The target is the preprotein translocase subunit SecB, a bacterial chaperone that keeps proteins unfolded for export.

Target sequence: MEQIKNSEFKFLGYRISKIECIIEDNFGVMSEKINHKINIINNFDSKNSRFVEVVLDISVKTESNSFNFFLQIKGGFEGNSEMDDILFKKLSQQNAPAILFPFARSIITSYTAQANIPPIILPALNFSQSN

The binder is a nanobody (VHH), with this starting sequence: QVQLVESGGGLVQAGASLRLSCAASGSSANSRFARIGWYRQAPGKQRELVAAIIRNNGDTNYADSVKGRFTISRDRAKNMVYLQMNSLKPEDTAVYYCNFLHWYGGEFVASWGQGTQVTVSS

This is the structural model for those sequences.
Amino acid sequence: MEQIKNSEFKFLGYRISKIECIIEDNFGVMSEKINHKINIINNFDSKNSRFVEVVLDISVKTESNSFNFFLQIKGGFEGNSEMDDILFKKLSQQNAPAILFPFARSIITSYTAQANIPPIILPALNFSQSN
Amino acid sequence: QVQLVESGGGLVQAGASLRLSCAASGSSANSRFARIGWYRQAPGKQRELVAAIIRNNGDTNYADSVKGRFTISRDRAKNMVYLQMNSLKPEDTAVYYCNFLHWYGGEFVASWGQGTQVTVSS
């Protein structure tokens, strides 16, 4: 899972395509749990069969909706031209989200710190423990 | 598991100063990035944020109605937060509450003191 060599499955970089944050005036008055939801989309390229764009949609909000944060992060990944098709799909579905999520987690923590609220730290997530 | 004790309220004339203190104790009172703040509630009104400070780095923010008159500060070593209130107006009359907000166990946790009365007569 951590052991994919750059020459076999390359992370080409990421970008943040959307950030939305609403903090209501009543935020912080009551103790609140947060809920987070992560949606993963793989956009396999029709012309380059070893390129995939992996998209994470991450929603973080308090139960009362006094804090509501959304982040969309997109990463480009490319496999070796001779890579097995099944392996490429597995890496795209499991390894790519695992590579992207730490960037998103850091961005959420930094954003909440800059908003002068206690910084949120999302838990580590396992995208690949079918083995 | 933060306990907060406010002190320093009282009855004063318009234009006077008061200094409120908030002592924090308990197992989470040293949370690095807690937001510690003063709220106030006047009769018949909702509780409103007056000033807040981030425990570790000292970043502050203020309600527009108190900017330039009130100053929030902290003493990290003593787990104390202070609100210096200058040029008090009758409109500042309220119960003032200390609030401790931190991130713990996957959630935002808010703790409150019992409040201290500030009354400003004209």
């Amino acid at each position: 899972m951590e052991q994919i060599k750059n020459s076999e499955f390359k992370f080409l970089g990421y970008r943040i395509s959307k950030i939305e944050c609403i903090i209501e005036d009543n935020f912080g008055v009551m103790s609140e749990k947060i809920n987070h939801k992560i949606n993963i989309i793989n956009n396999f390229d029709s012309k380059n069969s070893r390129f995939v764009e992996v998209v994470l949609d991450i929603s973080v909000k308090t139960e009362s909706n006094s804090f509501n944060f959304f982040l969309q992060i997109k990463g480009g990944f490319e496999g070796n031209s001779e890579m097995d098709d099944i392996l490429f799909k597995k890496l795209s579905q499991q390894n790519a989200p695992a590579i992207l999520f730490p960037f998103a987690r850091s961005i959420i923590t930094s954003y909440t710190a800059q908003a002068n609220i206690p910084p949120i730290i999302l838990p580590a997530l396992n995208f690949s423990q079918s083995n | 598991q933060v306990q907060l004790v406010e002190s320093g309220g009282g009855l004063v004339q318009a234009g006077a100063s008061l200094r409120l203190s908030c002592a924090a104790s308990g197992s989470s009172a040293n949370s690095r990035f807690a937001r510690i703040g003063w709220y106030r509630q006047a009769p018949g009104k909702q509780r409103e944020l007056v000033a807040a400070i981030i425990r570790n780095n000292g970043d502050t923010n203020y309600a527009d109605s108190v900017k330039g008159r009130f100053t929030i500060s902290r003493d990290r070593a003593k787990n104390m937060v202070y609100l210096q209130m200058n040029s008090l107006k009758p409109e500042d009359t309220a119960v003032y509450y200390c609030n401790f907000l931190h991130w713990y166990g996957g959630e935002f946790v808010a703790s409150w003191g019992q409040g201290t009365q500030v009354t400003v007569s004209s």

The site on SecB has two main parts: a loop and strand running from Phe27 to His36, and a helix end and hydrophobic, proline-rich loop running from Ala113 to Pro123. The nanobody's CDR3 spans both, while CDR1 and CDR2 meet the second. Numbering is sequential along each chain and follows no antibody scheme. Every structure and binding outcome here is computed, and none is measured.

## Mutant 1: H102W, F108Y

Substituting H102W and F108Y in CDR3 decreases predicted affinity. The binder's Phe108 nestles among SecB's Phe27, Ile34, Thr62, Pro118 and Ile120. Tyrosine adds a hydrogen bond to the Pro118 backbone but loses Thr62, while position 102 only grazes Pro118 with either side chain. A hydroxyl may be costly to bury in this mostly nonpolar pocket, though the two effects cannot be separated. The starting sequence remains the working design.

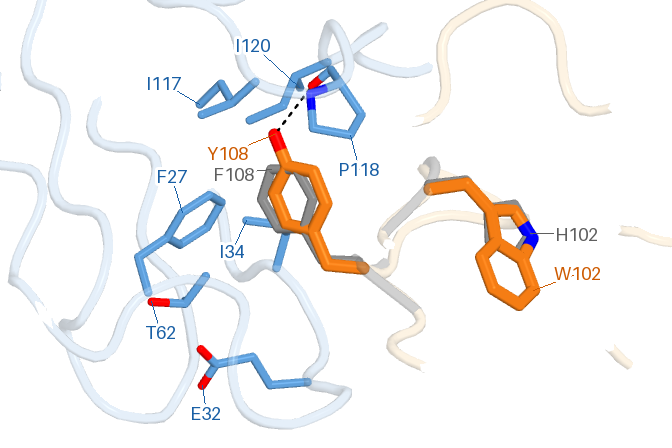
F108Y and H102W with SecB's Phe27, Ile34, Thr62 and Pro118, showing old side chains in gray, new ones in orange and target residues in blue. The close-ups each come from a single predicted structure, whose polar contacts are dashed; the text counts only contacts that most of the models share.

## Mutant 2: R32P, I54L, W103L, A110P

With R32P, I54L, W103L and A110P, predicted affinity is essentially unchanged. In CDR2, Leu54 adds SecB's Ala113 and Ile117, and in CDR3, Leu103 adds Pro118. The binder's Pro110 lies along the target's Val29 to Ser31 but, lacking an amide hydrogen, gives up alanine's backbone bond to Ser31. Binder position 32 stays off the interface. Gains and losses may cancel, and nothing is carried forward.

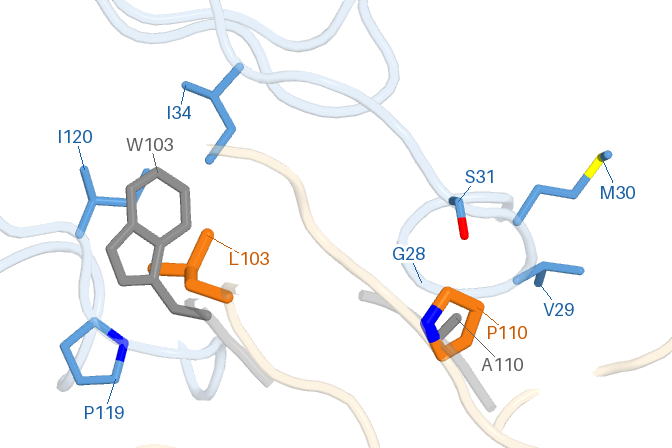
W103L and A110P beside SecB's Val29, Met30, Ser31, Ile34 and Ile120.

## Mutant 3: L101I, A110I

The CDR3 pair L101I and A110I causes a large decrease in predicted affinity. In the working design, Leu101 rests against SecB's Phe27, Gly28 and Pro118, and Ala110 against Met30. The mutant cannot be placed reliably on the target, so its contacts are unknown. Isoleucine branches close to the backbone and may fit poorly at either position.

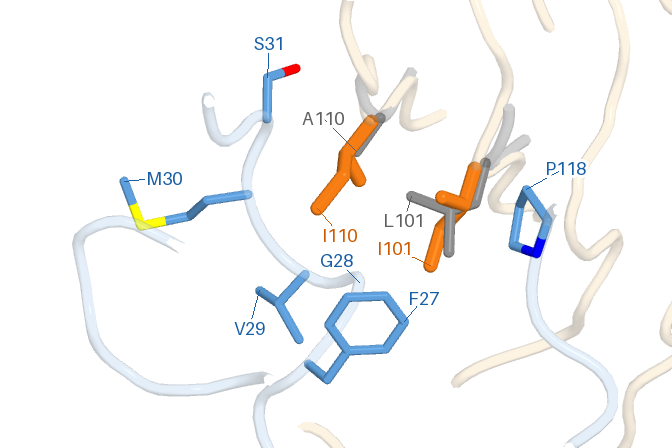
L101I and A110I laid onto the working design's pose, near SecB's Phe27, Gly28, Met30 and Pro118.

## Mutant 4: R35T, G106K

Combining R35T in CDR1 with G106K in CDR3 decreases predicted affinity sharply. Beforehand, the binder's Arg35 leans on SecB's Pro118, and Gly106 brushes Ile34. No dependable complex emerges afterward. Threonine may be too short to cover the proline, or lysine's charge may be unwelcome beside Ile34.

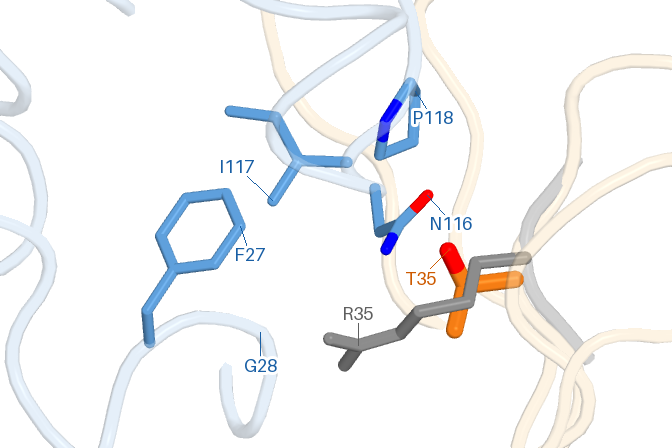
R35T with SecB's Phe27, Asn116, Ile117 and Pro118.

## Mutant 5: W103F, E107W

Introducing W103F and E107W into CDR3 increases predicted affinity. Phe103 retains SecB's Ile34 and Ile120 and adds Ile121. Where Glu107 meets only the target's Lys33, tryptophan lies along Ser31, Glu32 and Lys33. The binder's Gly106 also gains a backbone hydrogen bond with Ile34. Broader coverage of the strand and loop plausibly helps, and both substitutions enter the working design.

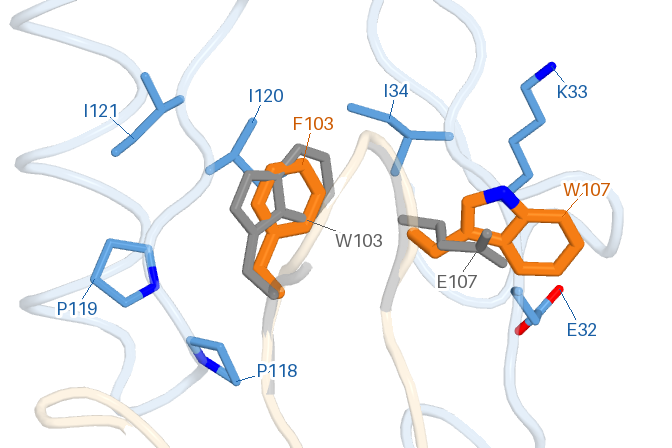
W103F and E107W beside SecB's Glu32, Lys33, Ile34, Ile120 and Ile121.

## Mutant 6: F33Q, N99D

After F33Q in CDR1 and N99D in CDR3, predicted affinity decreases steeply. In the working design, Phe33 covers SecB's Pro119 and Asn99 sits at the edge of Gly28. The mutant's placement is too uncertain for contacts to explain the result, although a negative charge next to the target backbone is one possible cost.

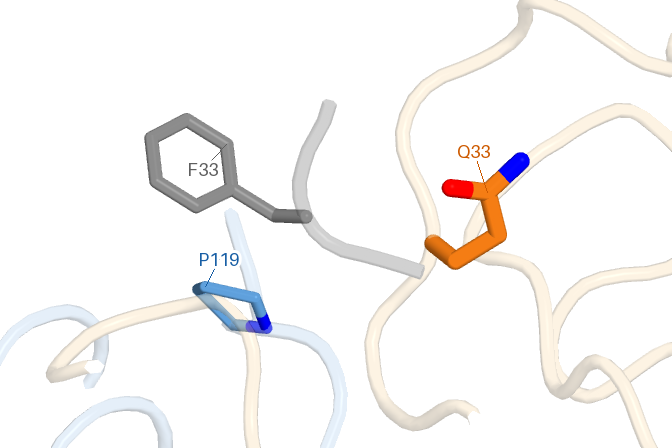
F33Q laid onto the working design's pose, next to SecB's Pro119.

## Mutant 7: I54V, L101N

I54V together with L101N decreases predicted affinity. Valine preserves the CDR2 contact with SecB's Asn116. In CDR3, Asn101 trades leucine's packing against the target's Phe27, Gly28 and Pro118 for a hydrogen bond to the Gly28 backbone. The likelier cause is this trade, since a polar bond may not repay the lost nonpolar contact.

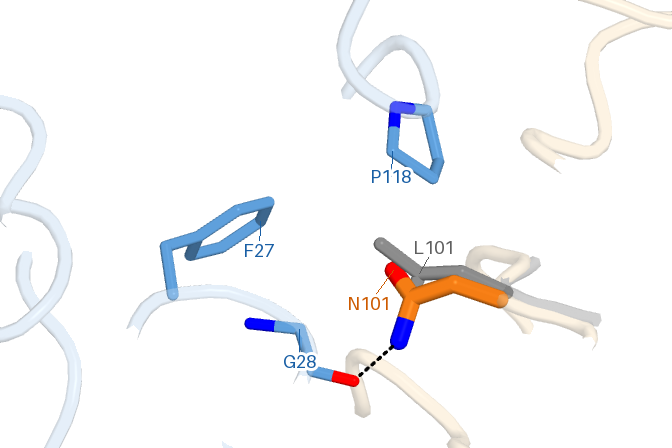
L101N among SecB's Phe27, Gly28 and Pro118.

## Mutant 8: F33N, I54L, D59N, V109L

The set F33N, I54L, D59N and V109L brings an increase in predicted affinity. Leu54 reaches SecB's Ala113 as well as Asn116. Asn33 stays against the target's Pro119, now joined by the binder's Asn56, while positions 59 and 109 remain marginal. A closer fit around the helix end and loop may contribute, but I54L also appears in the neutral mutant 2 and cannot take sole credit. All four are carried forward.

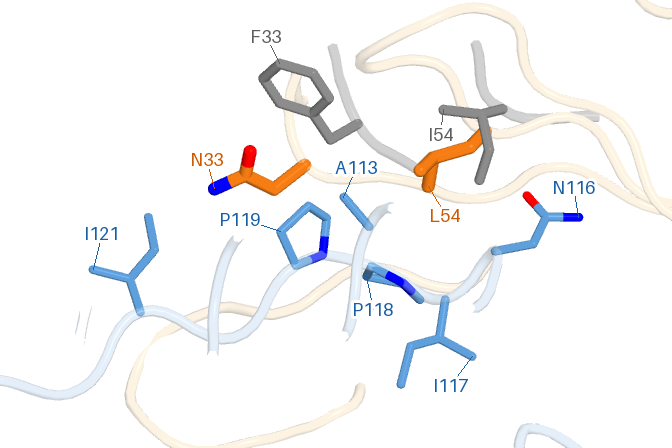
I54L and F33N with SecB's Ala113, Asn116 and Pro119.

## Mutant 9: L101K, F108K

Placing lysines in CDR3 through L101K and F108K greatly decreases predicted affinity. Both original side chains lie against SecB's Phe27 and Pro118, and the mutant has no trustworthy bound arrangement. Burying charges in this hydrophobic patch would strip them of water with little compensation, which probably explains the loss.

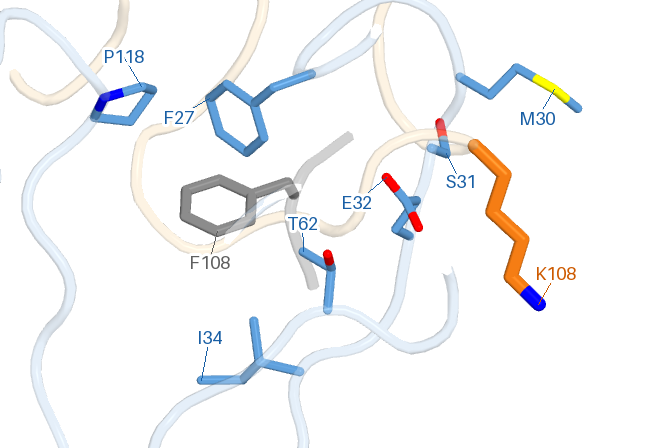
F108K laid onto the working design's pose, among SecB's Phe27, Ile34, Thr62 and Pro118.

## Mutant 10: I36F, G106M

With I36F in CDR1 and G106M in CDR3, predicted affinity increases. Met106 keeps glycine's backbone bond with SecB's Ile34 and lays a flexible, nonpolar side chain across Ile34, His36, Leu122 and Pro123. Elsewhere, the binder's Asn33 and Asn59 gain hydrogen bonds to Pro119 and Asn116 respectively, and Leu54 shifts from Asn116 to Ile117. Methionine seems the likelier contributor, as binder position 36 makes no lasting contact before or after, but an indirect effect is possible. Both join the working design.

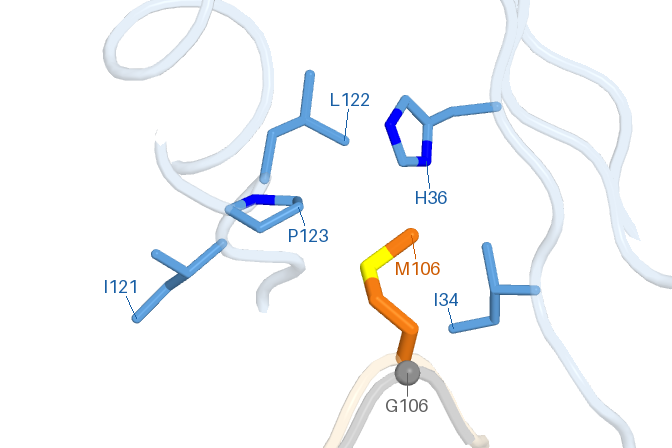
G106M beside SecB's Ile34, His36, Leu122 and Pro123.

## Mutant 11: N33Q, M106G, W107R, L109E

Making N33Q, M106G, W107R and L109E decreases predicted affinity. Gly106 gives up all of methionine's side-chain packing, Arg107 retains only SecB's Lys33, and Gln33 loses the bond to the Pro119 backbone. Bonds from the binder's Tyr39 and Asn99 to the target's Phe27 and Gly28 also disappear. A new hydrogen bond from Glu109 to the target's Ser31 apparently cannot make up for this.

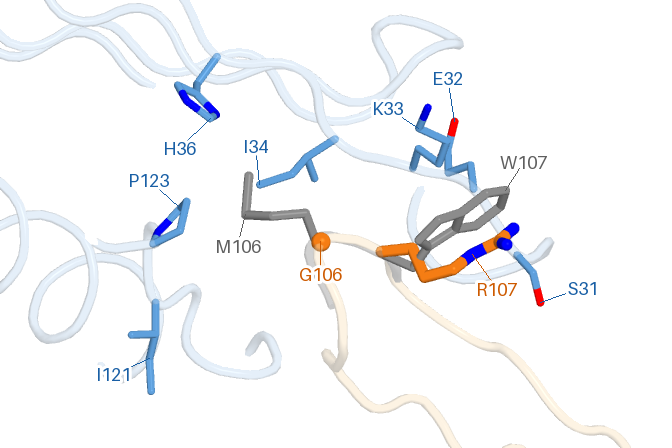
M106G and W107R along SecB's Ser31 to Ile34, His36 and Pro123.

## Mutant 12: L101W, W107F

The aromatic substitutions L101W and W107F produce a large decrease in predicted affinity. Trp101 keeps leucine's partners and adds SecB's Ile117, yet the framework's Tyr39 loses its bond to Phe27, and CDR2 rearranges around Asn116. Phe107 holds the target's Lys33 but loses Ser31 and Glu32. This suggests crowding at position 101, compounded by thinner coverage of the strand.

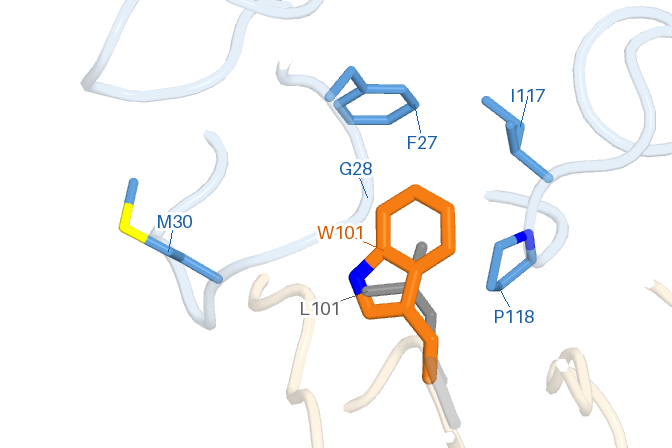
L101W with SecB's Phe27, Gly28, Ile117 and Pro118.

## Mutant 13: L54F, N56D, L101F, H102Q

When L54F, N56D, L101F and H102Q are combined, predicted affinity decreases strongly. Phe54 leaves SecB's Ala113 and lies against Asn116, Ile117 and Pro119, while Asp56 loses contact with Pro119. Phe101 meets the same residues as leucine, and position 102 stays peripheral. The binder's Asn33 and Tyr39 lose their hydrogen bonds, and Arg35 loses Pro118, so the larger rings may be displacing their neighbors.

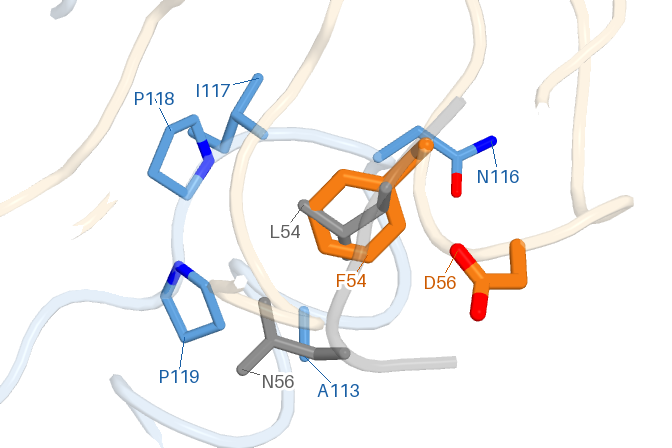
L54F and N56D near SecB's Ala113, Asn116, Ile117 and Pro119.

## Mutant 14: N33Y, W107R

Pairing N33Y with W107R decreases predicted affinity. Tyr33 reaches SecB's Ile121 but forfeits the bond to the Pro119 backbone, and the binder's Asn56 slips off that proline. Arg107 only skims the strand that tryptophan covers. As in mutant 11, arginine seems a poor replacement for a broad ring, though position 33 changes in both.

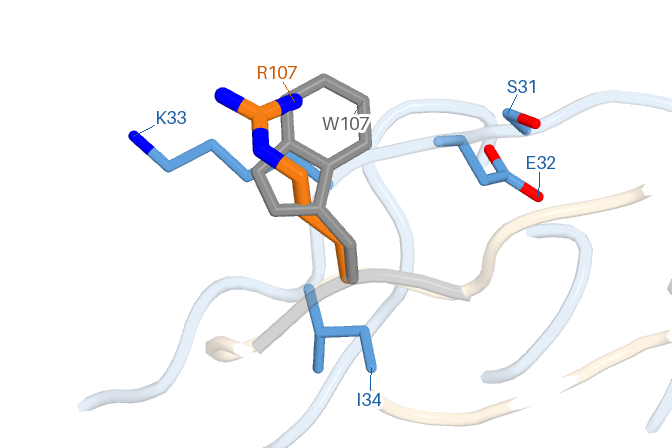
W107R alongside SecB's Ser31, Glu32, Lys33 and Ile34.

## Mutant 15: N33R, L54H, N57W, A110G

N33R, L54H, N57W and A110G together decrease predicted affinity by a wide margin. Arg33 gains SecB's Ile121 but loses the Pro119 hydrogen bond. His54 exchanges packing against Ala113 and Ile117 for a backbone bond to Asn116, Trp57 settles against Ala113, and Gly110 loses the target's Met30. CDR2 forms further hydrogen bonds, but these apparently do not offset the lost packing.

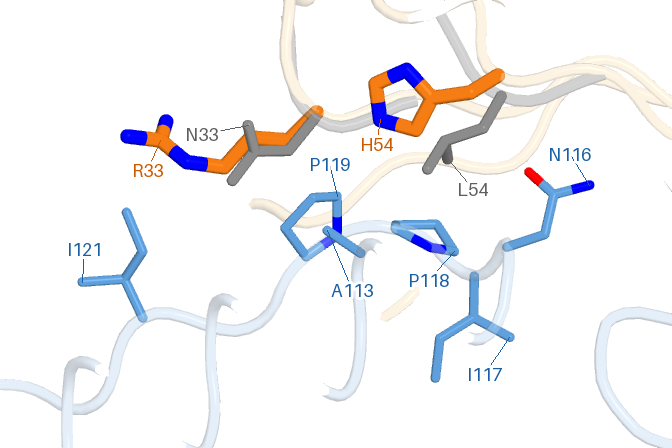
L54H and N33R with SecB's Ala113, Asn116, Pro119 and Ile121.

## The resulting design

The best design is mutant 10, which carries F33N, I36F, I54L, D59N, W103F, G106M, E107W and V109L. Its predicted affinity is far above that of the start, and its interface is modelled with confidence.

Final sequence: QVQLVESGGGLVQAGASLRLSCAASGSSANSRNARFGWYRQAPGKQRELVAAILRNNGNTNYADSVKGRFTISRDRAKNMVYLQMNSLKPEDTAVYYCNFLHFYGMWFLASWGQGTQVTVSS

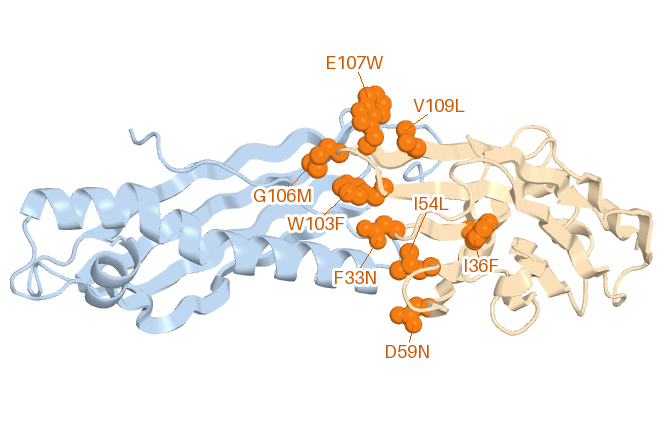
The whole final complex, with SecB in pale blue, the nanobody in pale orange and the substituted side chains as orange spheres.

## What SecB wants from a binder

The predictions favor a hydrophobic CDR3 whose backbone, at positions 106 and 108, pairs with SecB's Ile34 and Glu32. The binder's Leu101 and Phe108 cover the patch around the target's Phe27 and Pro118, and every mutant altering either has lower predicted affinity. Around them, the favored side chains are phenylalanine at 103 against the target's isoleucines, a long nonpolar methionine at 106 reaching Leu122 and Pro123, and a broad tryptophan at 107 along the strand. Alanine at 110 supplies both packing and a backbone bond.

Outside CDR3, the predictions favor leucine at 54 against SecB's Ala113 and Ile117, and asparagine at 33, which can both touch Pro119 and bond to its backbone. The binder's Arg35, Tyr39 and Asn56 provide supporting contacts.

They disfavor polar or charged groups at 101 and 108, larger rings at 101, arginine at 107, and hydrogen bonds gained at the expense of nonpolar packing. Because every mutant combines substitutions, each preference at a single position remains an inference.